# Designing a minibinder for a viral ASCH domain protein

The target is an ASCH domain-containing protein from a viral metagenome, possibly just one domain of it. Its site is largely helical and rich in aromatic side chains.

The target's sequence: MMQISFSWTTPALFVEDLALRKSETRRDWKAKHAAKFRNGALVQAWDKQARFGGKKVAIIRLTKDPYQEPLCDIPGNAWYREGFEYLQRMCLRVDGVTPWELWSSWKLSDETMWVVEFELVQDLREDIQATEYATPLMVFK

The starting 63-residue minibinder: MSEEKRRLIRIARAIINYLLKAEHRLDFSADGGGSEPVRAIKAIARRAVKFLKAFIKRLENDQ

Structure prediction before any mutation:
């Protein structure tokens, strides 16, 4: 099962309001890496890369094959689908910048990105918490 | 970089931000932003943003 790390946008994956829920992400991938993903594939969502102590927080399903798009041609509705409206309302920053600052930089970029569209299948955050509680009690001595 | 160039870059960035906000608002108008007059305004805004982006790059490269 392939993995995608979301980092600062992770909270937007779980928004109850579907209009605000993050359902797509833009990635600077090589074409060979993008080819490993297909419409209908199940993917692990992580709250950061495992080498930085990340945890699996969700299972998502791709709703399209990944496709390329010039970043400056990002459609207006991607403001919602990337989760930026939610993050903006919650005053959350993405790598030190506001969602509007990130969006603006994308509109000004010369780069082409792979677009990954997906839906939430399973929230795993409770399973992680239960495991953590069980482990510390066994180590107390 | 001269103080005048820094001021012009700040002004150009402010205009770009205004144009991007205007485009954004038009994308979420009640009709979905698809009417020909709305599309024309968005196209003008996108061209102005491209021009101002190039203007900023020229000033930054001239130091």
């Amino acid at each position: 099962m392939m993995q995608i790390s979301f980092s600062w946008t992770t909270p937007a994956l779980f928004v109850e309001d579907l209009a605000l829920r993050k359902s797509e992400t833009r990635r600077d991938w090589k074409a060979k890496h993008a080819a490993k993903f297909r419409n209908g594939a199940l993917v692990q969502a992580w709250d950061k890369q495992a080498r930085f102590g990340g945890k699996k927080v969700a299972i998502i399903r791709l709703t399209k094959d990944p496709y390329q798009e010039p970043l400056c041609d990002i459609p207006g509705n991607a403001w919602y689908r990337e989760g930026f409206e939610y993050l903006q309302r919650m005053c959350l920053r993405v790598d030190g910048v506001t969602p509007w600052e990130l969006w603006s930089s994308w509109k000004l970029s010369d780069e082409t990105m792979w677009v990954v569209e997906f839906e939430l299948v399973q929230d795993l955050r409770e399973d992680i918490q239960a495991t953590e509680y069980a482990t510390p009690l066994m180590v107390f001595k | 970089m001269s103080e005048e160039k820094r001021r012009l870059i700040r002004i150009a960035r402010a205009i770009i931000n205004y144009l991007l906000k205007a485009e954004h608002r038009l994308d979420f108008s009640a009709d979905g932003g698809g009417s020909e007059p709305v599309r024309a305004i968005k196209a003008i805004a996108r061209r102005a943003v491209k021009f101002l982006k190039a203007f900023i790059k020229r000033l930054e490269n001239d130091q």

All structures and binding effects here come from computation, and only experiments could confirm them.

The binder's first helix lies across target residues G76, N77, W79, Y80, W100, S104, K107 and L108, near W103. Its second helix reaches the target's L108 and loop residues C72 and D110. Each round edits the best design so far, called the reference, and is judged against it.

1. What does N17->L do in the first helix? It is predicted to weaken binding greatly. The binder's N17 hydrogen-bonds to target W100, whereas the leucine variant has no reliable bound position. Leucine is similar in size, but its side chain cannot hydrogen-bond, which suggests that this polar link matters.

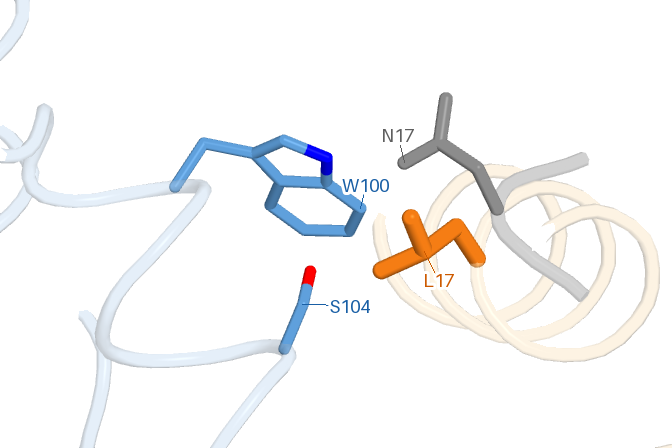
N17->L is shown near target W100 and S104, with the old side chain gray, the new one orange and target residues blue. Dashes in these pictures mark polar contacts in a single prediction; the text goes by what most predictions agree on, which may be fewer bonds.

2. How about R13->K, exchanging one positive residue for another? Predicted binding is about the same. Neither side chain makes lasting contact with the target from this first-helix position, which probably explains the indifference. The reference keeps R13.

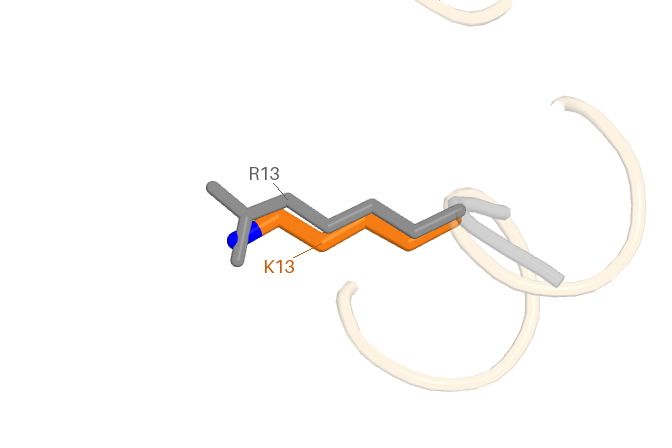
R13->K is shown with no target residue close enough to draw.

3. What follows from K21->V/H24->W/D27->T, all in the first helix? The variant is expected to be a much weaker binder. In the reference, K21 rests on target W100, H24 on W79 and W100, and D27 on G76. The variant cannot be placed with confidence. Tryptophan may be too bulky at position 24, but any of the edits could be responsible.

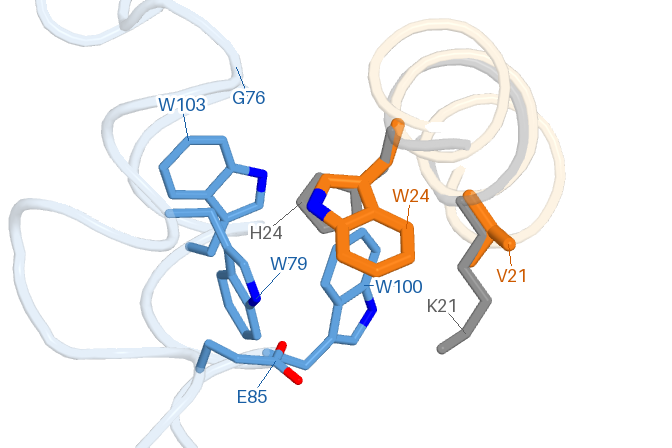
H24->W and K21->V are laid onto the reference pose beside target G76, W79, W100 and W103.

4. And if both helices change, with L20->M/D27->N/K53->Y/K57->R? The result is a large predicted loss. The binder's L20 ordinarily nestles against target W100, S104 and K107, while its K53 and K57 form salt bridges to target D110. No trustworthy arrangement emerges for the variant. Flexible methionine might fill leucine's space less well, though that edit is not isolated.

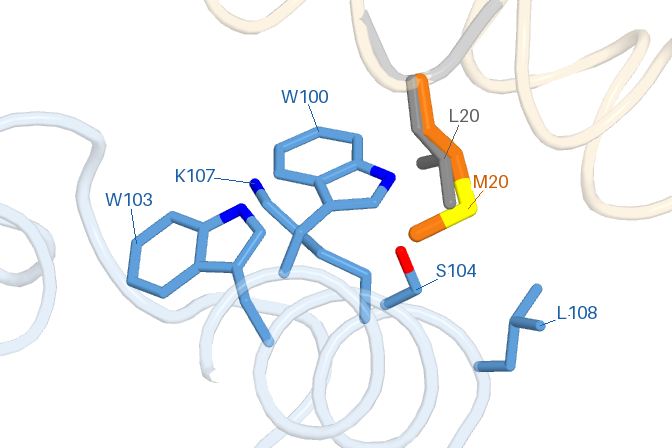
L20->M is overlaid on the reference pose among target W100, W103, S104, K107 and L108.

5. Where does E23->K/D27->S/F28->M/K53->H lead? Binding is predicted to weaken sharply. Beforehand, binder E23 pairs with target K107, and binder F28 covers target G76, N77 and Y80. Afterwards, the binder's placement is uncertain. Charge reversal at position 23 is a plausible culprit, since it would set lysine against lysine.

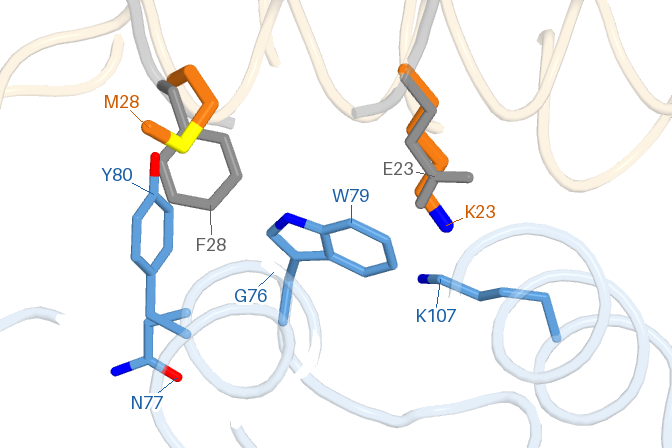
F28->M and E23->K are overlaid on the reference pose near target G76, N77, Y80 and K107.

6. What comes of the shorter side chains in L20->A/K21->N/K53->A? A much weaker binder is expected. The original residues together touch target W100, S104, K107, L108 and D110, and the variant finds no convincing fit. Trimming them probably removes both nonpolar packing and polar links.

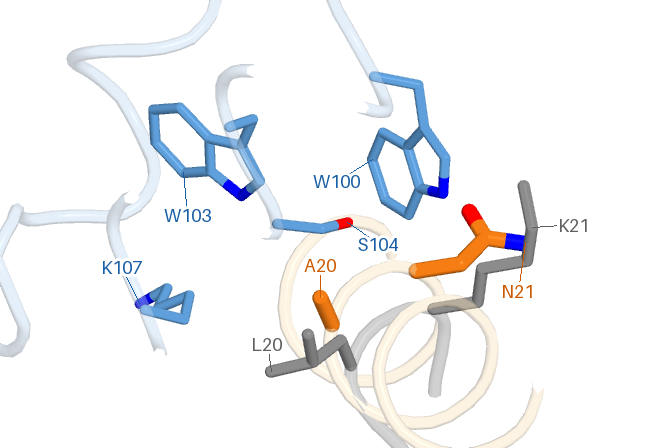
L20->A and K21->N appear with target W100, W103, S104 and K107.

7. What happens when one ring replaces another in H24->F? The edit is predicted to strengthen binding. Phenylalanine keeps histidine's contacts with target W79 and W100 and also reaches W103. Its larger, nonpolar ring seems better suited to this tryptophan cluster. The gain comes even though binder K57 loses its salt bridge to target D110. This design becomes the reference.

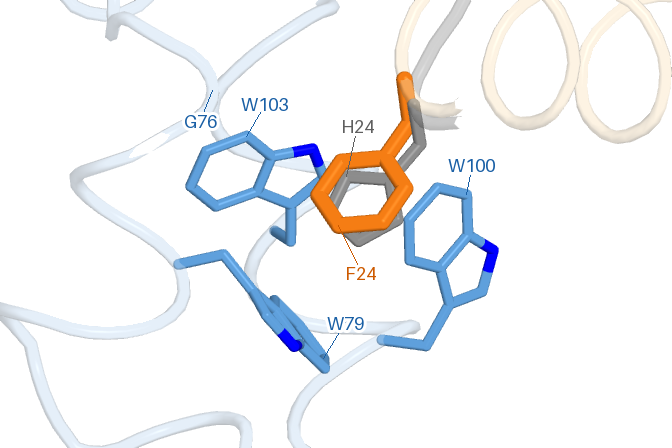
H24->F is shown among target G76, W79, W100 and W103.

8. How does N17->F/K21->R/F24->I/K53->V compare? It brings a large predicted loss, with no dependable model of the complex. The edits remove the side chain that hydrogen-bonds to target W100, the ring among the target's tryptophans, and the lysine linked to target L108 and D110. Each removal could contribute.

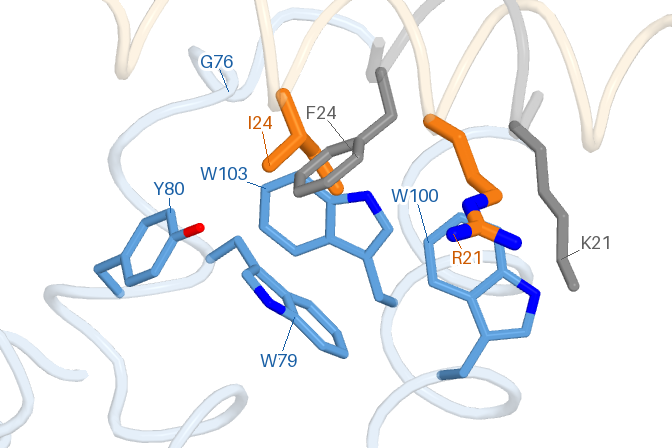
F24->I and K21->R appear beside target G76, W79, Y80, W100 and W103.

9. What about K21->R by itself? Predicted binding is essentially unchanged. Arginine leans on target W100 just as lysine does, so either long, positive side chain appears to serve. This edit alone is therefore unlikely to explain the previous round. The reference retains K21.

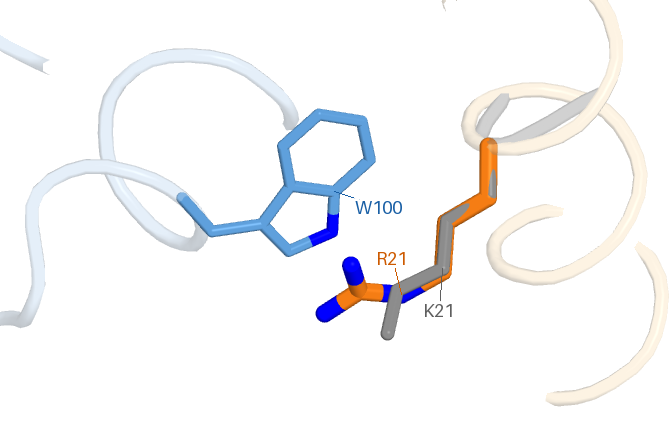
K21->R is shown next to target W100.

10. What is the effect of K21->D/F28->Y/V49->L/K53->M? It is predicted to weaken binding substantially. The short D21 only grazes target W100, and Y28 keeps phenylalanine's contact with target Y80 but not G76. On the second helix, L49 skims target L108 as valine does. M53 lies against that leucine but gives up lysine's hydrogen bond to its backbone and the salt bridge to target D110. These losses may well add up.

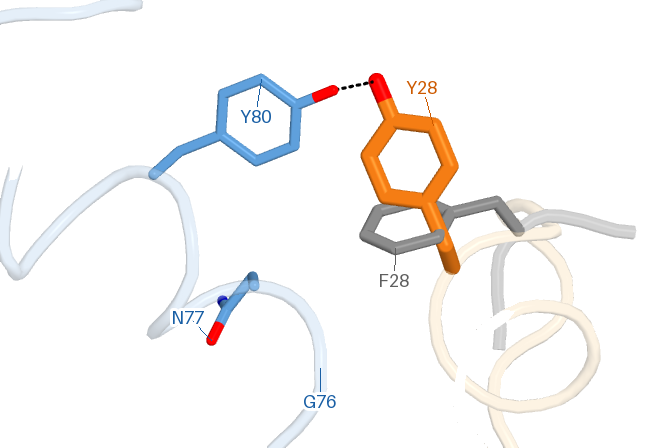
F28->Y is shown with target G76, N77 and Y80.

11. How does the design respond to N17->D/E23->Q/D27->S/R46->L? It is expected to be a far weaker binder. In the reference, target K107 is held by a salt bridge from binder E23 and a backbone hydrogen bond from binder R46, despite the like charges of arginine and lysine. The variant's position is unresolved, but losing both links may outweigh any relief from repulsion.

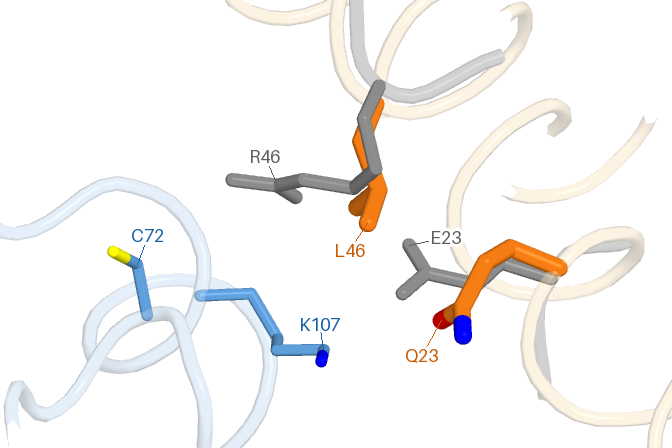
R46->L and E23->Q are laid onto the reference pose near target C72 and K107.

12. What should we expect from E23->L/F24->L/V49->P? The predicted loss is large, and no clear binding arrangement emerges. The binder gives up the charge facing target K107 and the ring facing W79, W100 and W103. Its V49 hardly reaches target L108, but proline there could distort the second helix.

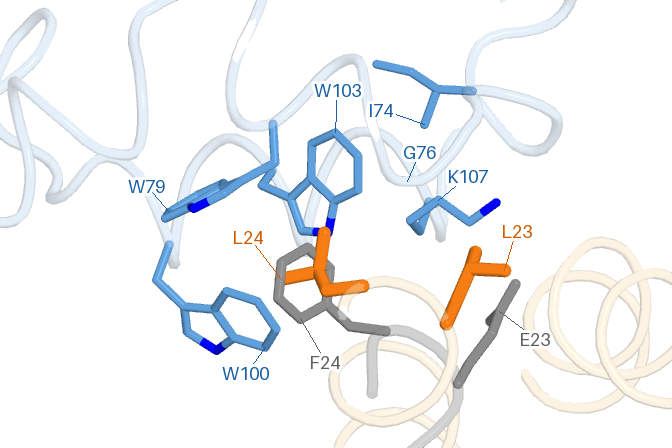
F24->L and E23->L appear with target W79, W100, W103 and K107.

13. How does K21->R/V49->I/K50->N fare? It is expected to be a stronger binder. Like their predecessors, R21 rests on target W100, I49 only brushes L108, and N50 has no persistent target contact. Elsewhere, binder L20 trades target W100 for L108, and binder K53 gains packing against L108. The edited residues' own contacts do not explain the gain, though a subtle repositioning might. All three edits pass into the reference.

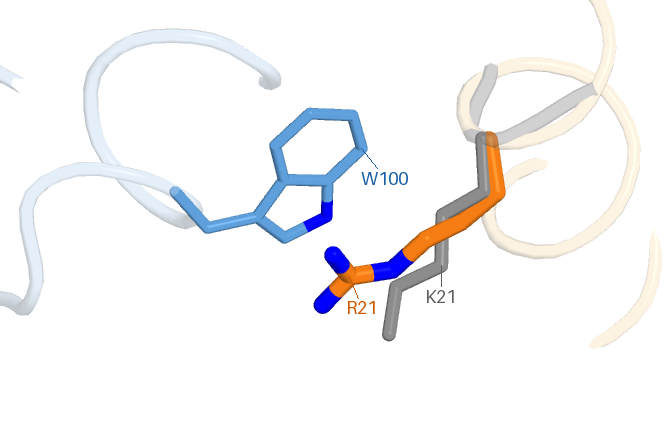
K21->R is drawn beside target W100.

14. What does N17->D/Y18->V/F28->M/K53->H bring? It gives a predicted gain. D17 preserves the hydrogen bond to target W100, and binder position 18 still makes no stable contact. M28 reaches target N77 in addition to G76 and Y80. H53 keeps the packing and backbone hydrogen bond at target L108 but loses the salt bridge to D110. Meanwhile, binder F24 picks up target G76, and binder L20 lets go of L108.
A closer fit around target G76 and N77 may help, but no single edit can take the credit. D17, M28 and H53 all occur in earlier losing combinations, so a group's outcome is a poor guide to each member. All four edits are carried forward.

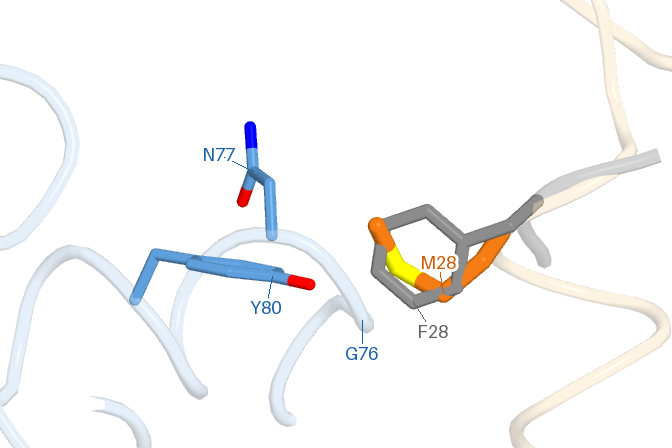
F28->M is shown against target G76, N77 and Y80.

15. What if the first helix takes on more rings, through I16->F/L20->Y/R21->F? Binding is predicted to weaken greatly. In the reference, I16 meets target L108, L20 meets S104 and K107, and R21 meets W100. The variant cannot be positioned reliably, perhaps because rigid rings crowd a surface that is already closely packed.

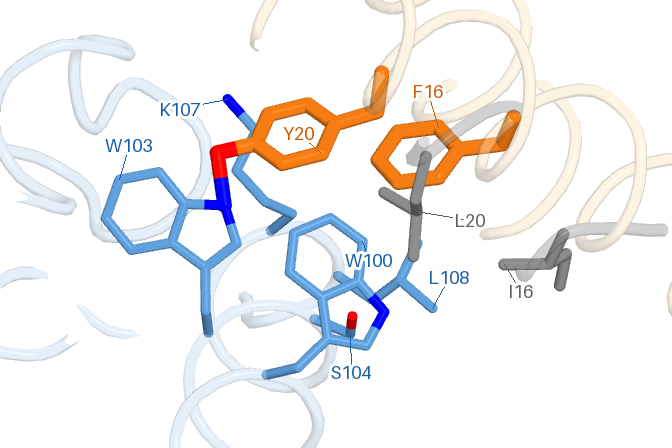
L20->Y and I16->F appear among target W100, W103, S104, K107 and L108.

16. And how does I16->L/L20->Y/R21->E/F24->M turn out? It produces a large predicted loss, leaving the bound arrangement in doubt. The replaced residues span the target from G76 and the tryptophans to L108. Tyrosine at binder position 20 is again a suspect, as is losing the F24 ring, but their effects cannot be separated. The reference stands.

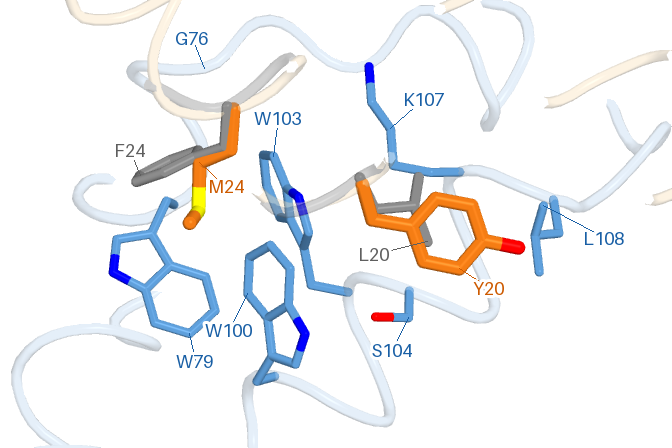
F24->M and L20->Y are overlaid on the reference pose near target W79, W100, W103, S104 and K107.

The best design overall comes from round 14 and is expected to be a much stronger binder than the start. It carries N17->D/Y18->V/K21->R/H24->F/F28->M/V49->I/K50->N/K53->H.

Its sequence: MSEEKRRLIRIARAIIDVLLRAEFRLDMSADGGGSEPVRAIKAIARRAINFLHAFIKRLENDQ

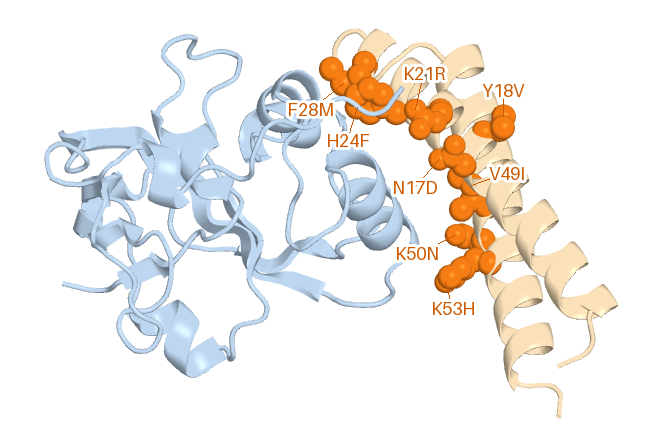
The whole final complex shows the target in pale blue and the binder in pale orange, with side chains that differ from the start as orange spheres.

So what does this target want from a binder? The predictions favor a first helix that sets phenylalanine at position 24 against target W79, W100 and W103, with a hydrogen-bond acceptor, asparagine or aspartate, at position 17 for W100. Single edits support the importance of both positions.

The other preferences rest mostly on combined edits and are less certain. The predictions favor keeping binder I16 against target L108, L20 against S104 and K107, the negative E23 opposite K107, and D27 beside G76. Lysine or arginine suits position 21, and methionine or phenylalanine suits position 28. On the second helix, R46 and either histidine or lysine at position 53 donate hydrogen bonds to the target's backbone, while salt bridges to target D110 appear dispensable.

The predictions disfavor nonpolar residues at position 17, along with combinations that replace L20, remove the negative charge at 23, put tryptophan or a nonaromatic residue at 24, shorten the side chain at 21, or introduce proline into the second helix.